Mutating a minibinder against a DUF429 domain-containing protein

The target is a DUF429 domain-containing protein from unclassified Alphaproteobacteria.

Target sequence: MPFDCTPVTEKQVCSASGNTLGIGINSWLAEPVRSRAIPPWYVSRRPECVGAAVAVLSRARELISDERRWCKRAFAVAWLDIPVHAGSRFARRYCALGAIKRAGRELGLPVDDANRALEWQTIIPVAGWNDDRKRTHADVIVAFDAAIAALDAMPVY

Starting binder: GINLKKFAVPESEEDYKKFRKRVLEEYGGKIDPELLEMENFLELLKKRYEYVKKNEKGEKAEIYLKLLKEWIERMEKAIEKKKASQ

The two are predicted to dock like this:
Amino acid sequence: MPFDCTPVTEKQVCSASGNTLGIGINSWLAEPVRSRAIPPWYVSRRPECVGAAVAVLSRARELISDERRWCKRAFAVAWLDIPVHAGSRFARRYCALGAIKRAGRELGLPVDDANRALEWQTIIPVAGWNDDRKRTHADVIVAFDAAIAALDAMPVY
Amino acid sequence: GINLKKFAVPESEEDYKKFRKRVLEEYGGKIDPELLEMENFLELLKKRYEYVKKNEKGEKAEIYLKLLKEWIERMEKAIEKKKASQ
Repeated sequence: MPFDCTPVTEKQVCSASGNTLGIGINSWLAEPVRSRAIPPWYVSRRPECVGAAVAVLSRARELISDERRWCKRAFAVAWLDIPVHAGSRFARRYCALGAIKRAGRELGLPVDDANRALEWQTIIPVAGWNDDRKRTHADVIVAFDAAIAALDAMPVY
Repeated sequence: GINLKKFAVPESEEDYKKFRKRVLEEYGGKIDPELLEMENFLELLKKRYEYVKKNEKGEKAEIYLKLLKEWIERMEKAIEKKKASQ
């Protein structure tokens, strides 16, 4: 294809809000990120696989750490919110899934466990969760942190 | 003006960083790197428009061409506005 960065028009539909914001149980200490423990059958538990999922999530979080680089209703957009593929060199803003896809491409790592770890924290499909009208950027960052914390806490072999 | 065609289109994030560094080194801030990337994106949209116009048929293609034309016009205006503010 002569145009690897072809704009796309696919739209994600918002369905239900899954608020995974951490709440502090212990107010006299810095509050840890609240996260749902990942069942051992849900993602690959090999150290290299857990490491890859953490790397992908960490890079994706970094990509959208500035609220102005996060978006709804598209995996990625260029200037003027023109939708583009998440792998496009012209991508400027990403939804949560677009950021993961971009990070996986950048790192040369599989994204399935990263996607699943994040979805475990959002409870509903991440695309709909990200696009919810009431969804905030802070919610998204908290969910990434919760997913990373859950992966870091997993017993590996 | 500066001949943007002499710069290869970056194919990866690393290539983009090299391209941006080279532009800054060779022109010492004479080129707005974001404006350069916006013009590259406009060129991509125009190439996509011509490709679809030549190679695709049907109602979906006609709708997409209308979107592409709209996006091209918006990008042209955005680029002109950015040049005027330089």

All structures and outcomes here are computed rather than measured, with each effect judged by comparing predicted interfaces.

1. The first step makes M38->W and K47->R, both in binder helix 2. M38 rests against target W79, while K47 has no lasting contact. Together they are expected to hurt badly, and the variant has no reliable placement on the target. Swapping one positive side chain for another away from the interface is mild, so the likelier problem is a rigid indole crowding W79 where flexible methionine fits. The starting binder remains the parent sequence.

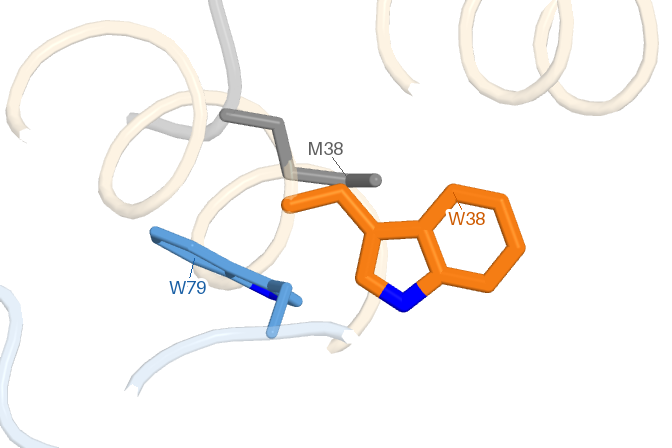
Binder M38->W beside target W79, overlaid on the parent's pose, with the old side chain gray, the new one orange and target residues blue. The close-ups each come from a single predicted structure, whose polar contacts are dashed; some don't hold up in repeat predictions, and the text doesn't count them.

2. Next come E13->L in helix 1 and M75->S in helix 3. E13 makes no steady contact, but M75 lies against target W79, L80 and I82. This variant is predicted to bind far more weakly, with no convincing pose. Serine is small and polar, so it probably leaves that hydrophobic patch uncovered, though E13->L may contribute. Neither is kept.

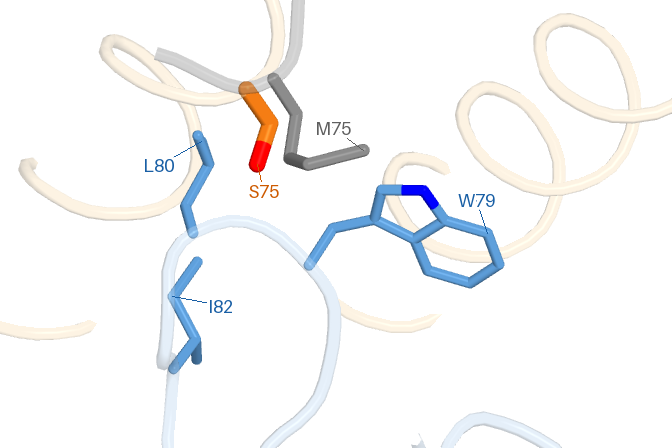
Binder M75->S with target W79, L80 and I82.

3. This step pairs E37->F in helix 2 with M75->Q. E37 leans on target W79 and forms a salt bridge with target R89, and M75 covers the patch just described. A large drop in affinity is expected, and the binder no longer docks with confidence. Phenylalanine cannot pair with arginine, and glutamine, though close to methionine in length, brings a polar amide to a greasy surface. Either could be responsible, and both are dropped.

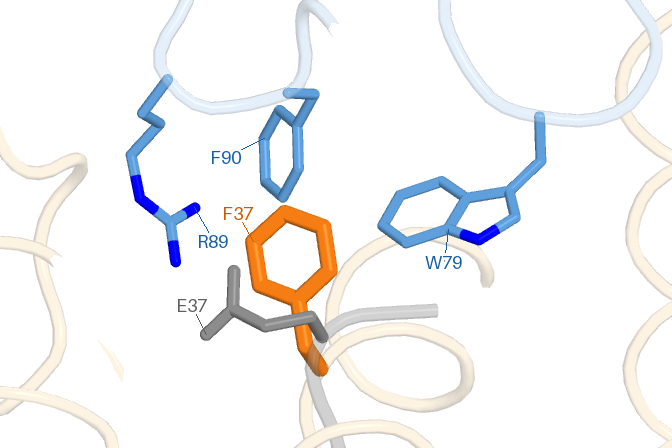
Binder E37->F on the parent's pose, near target W79, R89 and F90.

4. Here the mutations are E37->W and Y64->F. E37 has its contacts with target W79 and R89, and Y64, in helix 3, hydrogen bonds to the backbone of target P7. The pair is expected to reduce affinity sharply and is discarded. No dependable pose emerges. Two polar interactions are at stake, since tryptophan has no charge to offer R89 and phenylalanine lacks tyrosine's hydroxyl.

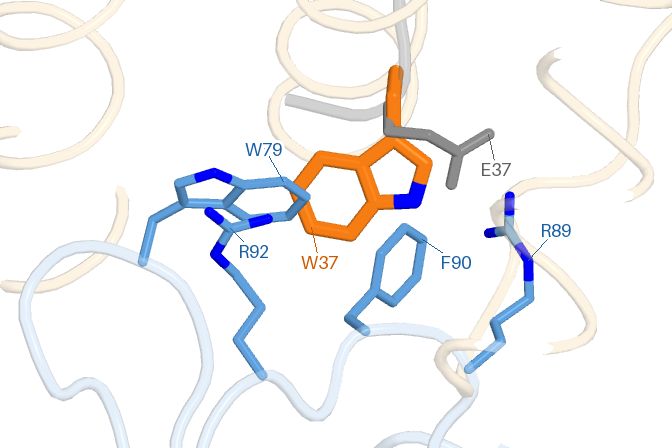
Binder E37->W on the parent's pose, among target W79, R89, F90 and R92.

5. E37->Y is tried with L45->F, also in helix 2. Beyond E37's contacts with target W79 and R89, this involves L45's faint touch on target P7 and I82. The result is predicted to bind much more weakly, and its position is uncertain. All three aromatics tried at 37 have now fared poorly, which suggests that a ring is a poor substitute for the acid, although each came with another mutation. The parent sequence stands.

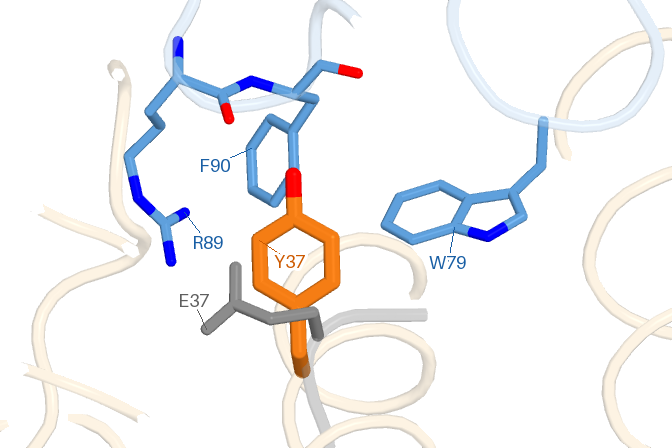
Binder E37->Y on the parent's pose, with target W79, R89 and F90.

6. Now E37->W is combined with F41->N. E37 sits by target W79 and R89, while F41, one helical turn along, nestles among target A78, W79, I82, V84 and F90. These mutations are expected to hurt severely, leaving no trustworthy complex, and are not kept. A short amide seems ill suited to filling so hydrophobic a site. However, E37->W also appears in step 4, so the cost of losing F41 cannot be separated out.

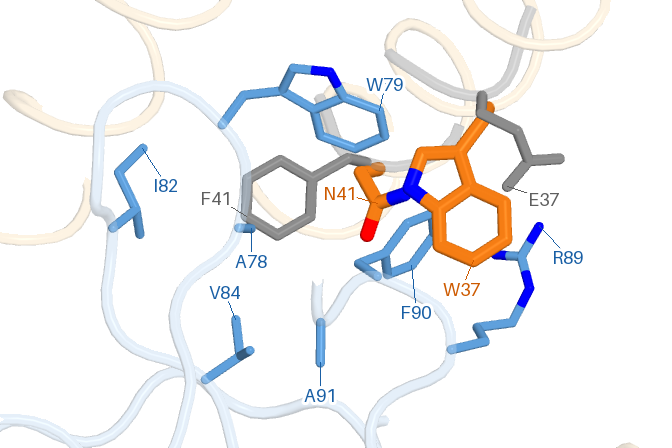
Binder F41->N and E37->W on the parent's pose, with target residues including A78, W79, I82, V84, R89 and F90.

7. The mutations are P10->N in the binder's N-terminal loop and R74->Y in helix 3. P10 touches target R89, and R74 lies along target L80 and hydrogen bonds to its backbone. Much weaker binding is predicted. The binder adopts a different pose, in which neither new residue holds a steady contact. Plausibly tyrosine cannot reproduce arginine's flexible reach to the backbone, or the loop suffers without proline's stiffness. Both are left behind.

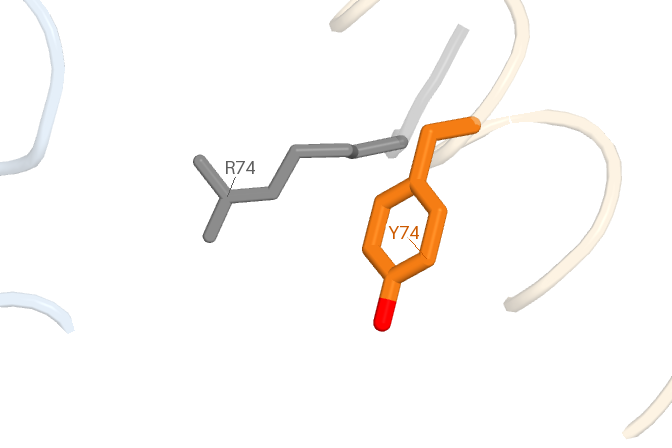
Binder R74->Y, with the old binder laid onto the new pose and no target residue close enough to draw.

8. This step makes K6->P in the N-terminal loop and Y64->D. K6 has no regular partner on the target, and Y64 has its hydrogen bond to the backbone of target P7. The combination is expected to help. The pose shifts, yet neither new residue steadily touches the target, so their contacts do not explain the gain. Proline may stiffen the loop usefully. The Y64 hydrogen bond appears dispensable, which points toward E37->W as the trouble in step 4. This variant becomes the parent sequence.

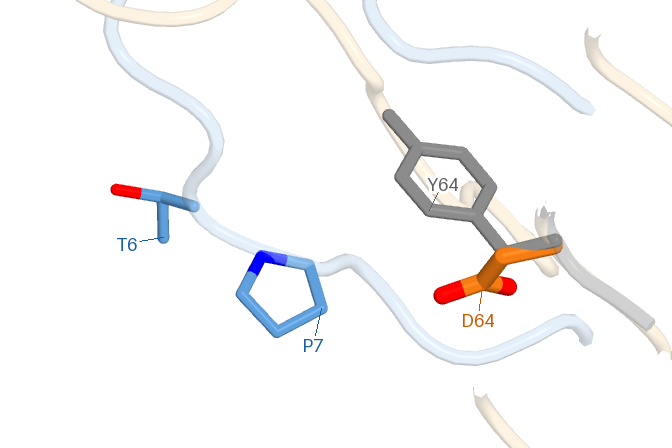
Binder Y64->D near target T6 and P7.

9. K5->R in the loop comes with N40->I in helix 2. K5 makes no steady contact, and N40 sits against target F90. The variant is predicted to bind more tightly, and both mutations carry forward. With another shift in pose, R5 settles against target R73 and A74, while I40 only grazes F90. Binder E11 also gains packing and a hydrogen bond with target S88, and binder E13 a salt bridge with target R89. The benefit probably comes from this broader grip, with arginine's flat guanidinium offering more contact surface than lysine's tip.

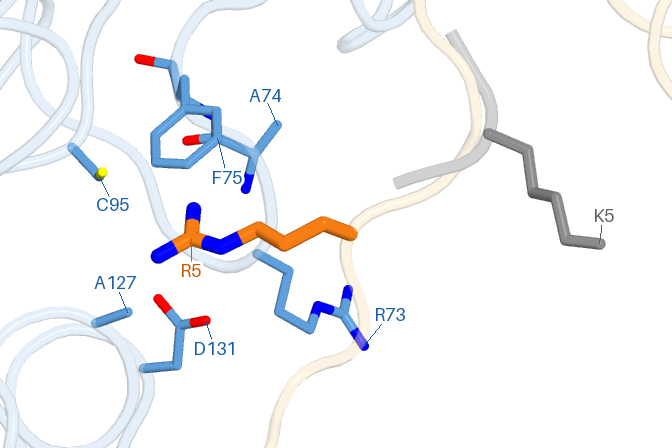
Binder K5->R, with the old binder laid onto the new pose, near target R73, A74, F75 and D131.

10. Two arginines go in, I2->R in the loop and L44->R in helix 2. I2 just brushes target D131, and L44 rests on target F90. This is expected to enhance affinity, giving a new parent sequence. R2 stretches across target R73, A74, F75, C95 and A127, hydrogen bonds to the A127 backbone and forms a salt bridge with D131. R44 keeps the F90 contact, while binder P10 and E11 gain packing against target H85 and R89, respectively. A long positive side chain reaching an acid is the likeliest explanation, though I2->R is not tested alone.

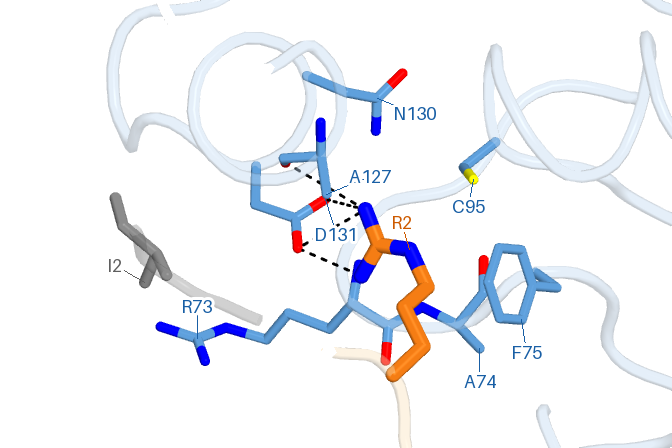
Binder I2->R, with the old binder laid onto the new pose, among target R73, A74, F75, C95, A127 and D131.

11. F7->A in the loop is paired with E34->I in helix 2. F7 contacts target V84, and E34 makes a hydrogen bond to target W79 and a salt bridge with target R92. Affinity is expected to fall steeply, and no pose is well supported. Alanine gives up the ring's packing and isoleucine can make neither polar interaction, so either loss might explain it. Both are rejected.

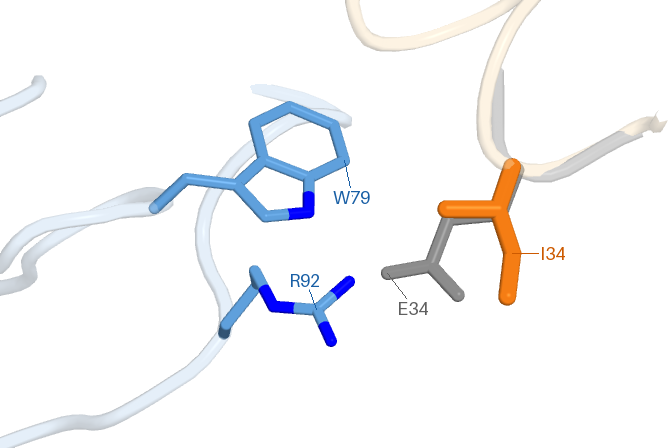
Binder E34->I on the parent's pose, beside target W79 and R92.

12. Next are E37->M and, in helix 3, K77->E. In the current parent sequence E37 lies against target W79 without its earlier salt bridge, and K77 has no steady contact. The variant is predicted to bind far more weakly and is set aside, its docking unresolved. Methionine ought to manage simple packing, so the contacts offer little explanation. The charge reversal at 77 could also matter.

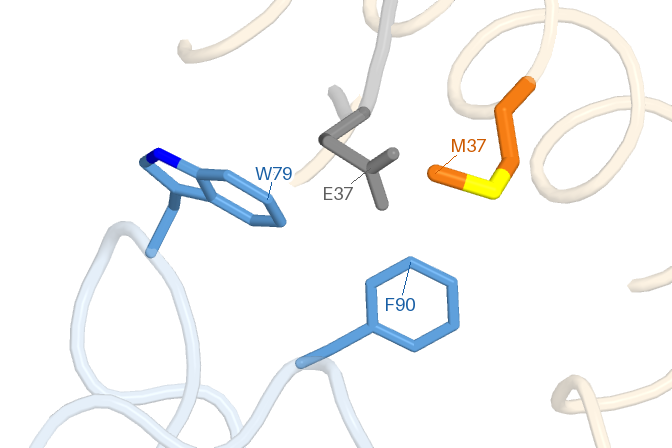
Binder E37->M on the parent's pose, with target W79 and F90.

13. This time E37->M accompanies K18->Y in helix 1. E37 touches target W79, and K18 has no consistent target partner. The pair is expected to hurt greatly, again with no credible pose, so the parent sequence is unchanged. A similar result with two different companions casts suspicion on E37->M. Perhaps the negative charge matters near target R89 and R92 even without a steady salt bridge, which would also fit the aromatic substitutions.

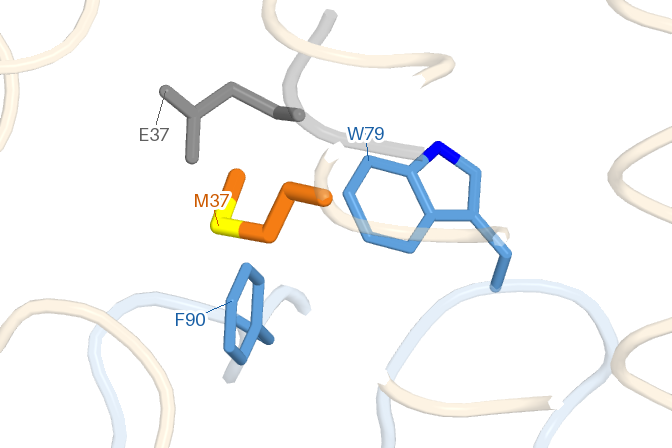
Binder E37->M from the K18->Y variant on the parent's pose, near target W79 and F90.

14. The binder receives F7->Y in the loop and A78->F in helix 3. F7 lies against target V84, and the binder's A78 scarcely reaches target L80. Tighter binding is predicted, and both mutations join the parent sequence. F78 covers target W79 and L80, plausibly extending the hydrophobic interface, while Y7 only skims target P83. As the pose shifts, binder R2 leaves its packing against target R73, A74 and F75. Binder R5 gains packing with R73, and binder L4 forms a backbone-to-backbone hydrogen bond with R73 and leans on P83. The gain could come from the new ring, the rearranged loop or both.

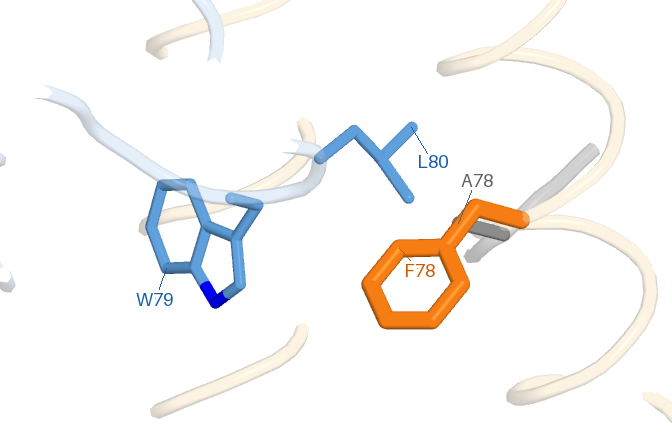
Binder A78->F with target W79 and L80.

15. F41->M and R74->L are made together. F41 fills the site lined by target A78, W79, I82, V84 and F90, and R74 touches target L80 and hydrogen bonds to its backbone. They are expected to reduce affinity drastically, with no clear binding mode left, and neither is kept. Both replacements are hydrophobic, so that property alone seems insufficient. Methionine lacks the ring's broad face, and leucine's side chain cannot donate a hydrogen bond.

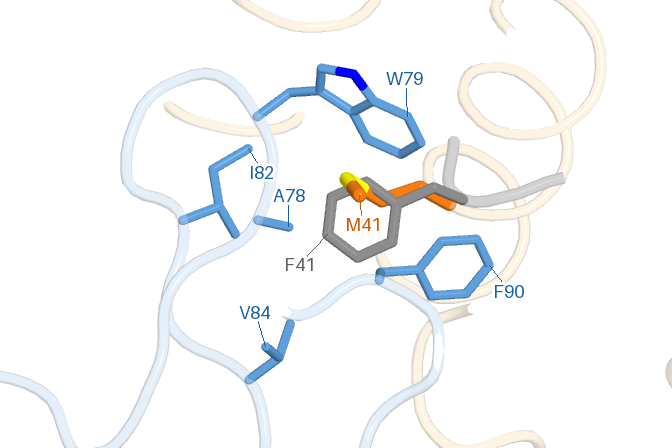
Binder F41->M on the parent's pose, surrounded by target A78, W79, I82, V84 and F90.

16. This step makes R2->P and the reversion Y7->F. In the parent sequence, R2 only glances off target R73, and Y7 off target P83. The variant is predicted to bind more weakly and is not adopted. P2 has no steady contact, and F7 lightly touches target P83, V84 and H85. Binder P10 and E11 pick up packing with the target's H85, G87 and R89, but binder L4 loses its backbone hydrogen bond to R73, and binder R5 its packing against R73 and A74. Weaker anchoring of the N-terminus is the probable cost, whichever mutation causes it.

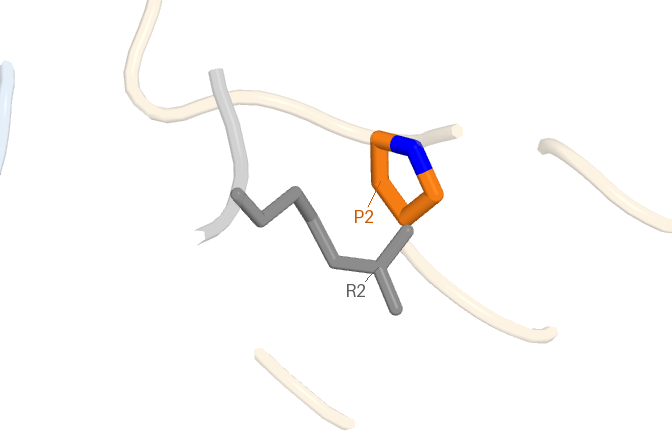
Binder R2->P, with the old binder laid onto the new pose and no target residue near enough to show.

The best design is the one from step 14, carrying I2->R, K5->R, K6->P, F7->Y, N40->I, L44->R, Y64->D and A78->F. It is predicted to bind far more tightly than the starting binder, with a confidently modelled interface.

Final binder: GRNLRPYAVPESEEDYKKFRKRVLEEYGGKIDPELLEMEIFLERLKKRYEYVKKNEKGEKAEIDLKLLKEWIERMEKFIEKKKASQ

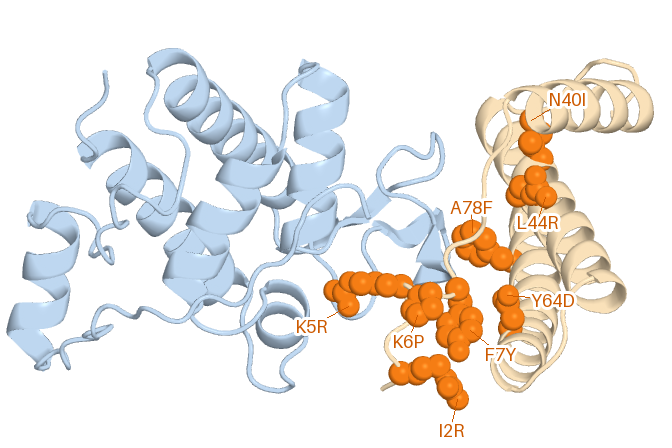
The whole final complex, with the target pale blue, the binder pale orange and side chains that differ from the start as orange spheres.

For this target, the predictions favor hydrophobic cover over W79, L80, I82, P83, V84 and F90. The binder supplies it through aromatic F41 at the center, flexible M38 and M75, L45, W71 and the added F78. Binder R74 secures the edge with a hydrogen bond to the target's L80 backbone.

They also favor an N-terminal loop that lies along the target, with backbone hydrogen bonds from binder L4 and R5 to target R73 and from binder V9 to target P83. Complementary charges help hold it there: in the final model, binder R5 pairs with target D131, and binder E11 and E13 with target R89.

The mutations to avoid, by these predictions, replace the acids at binder 34 or 37 with hydrophobic residues, put polar side chains at 41 or 75, trade F41's ring for methionine, enlarge M38 to tryptophan, remove R74 or loosen the N-terminal loop. Since every step changes two residues, these preferences remain inferences, with glutamate at 37 the most repeatedly supported.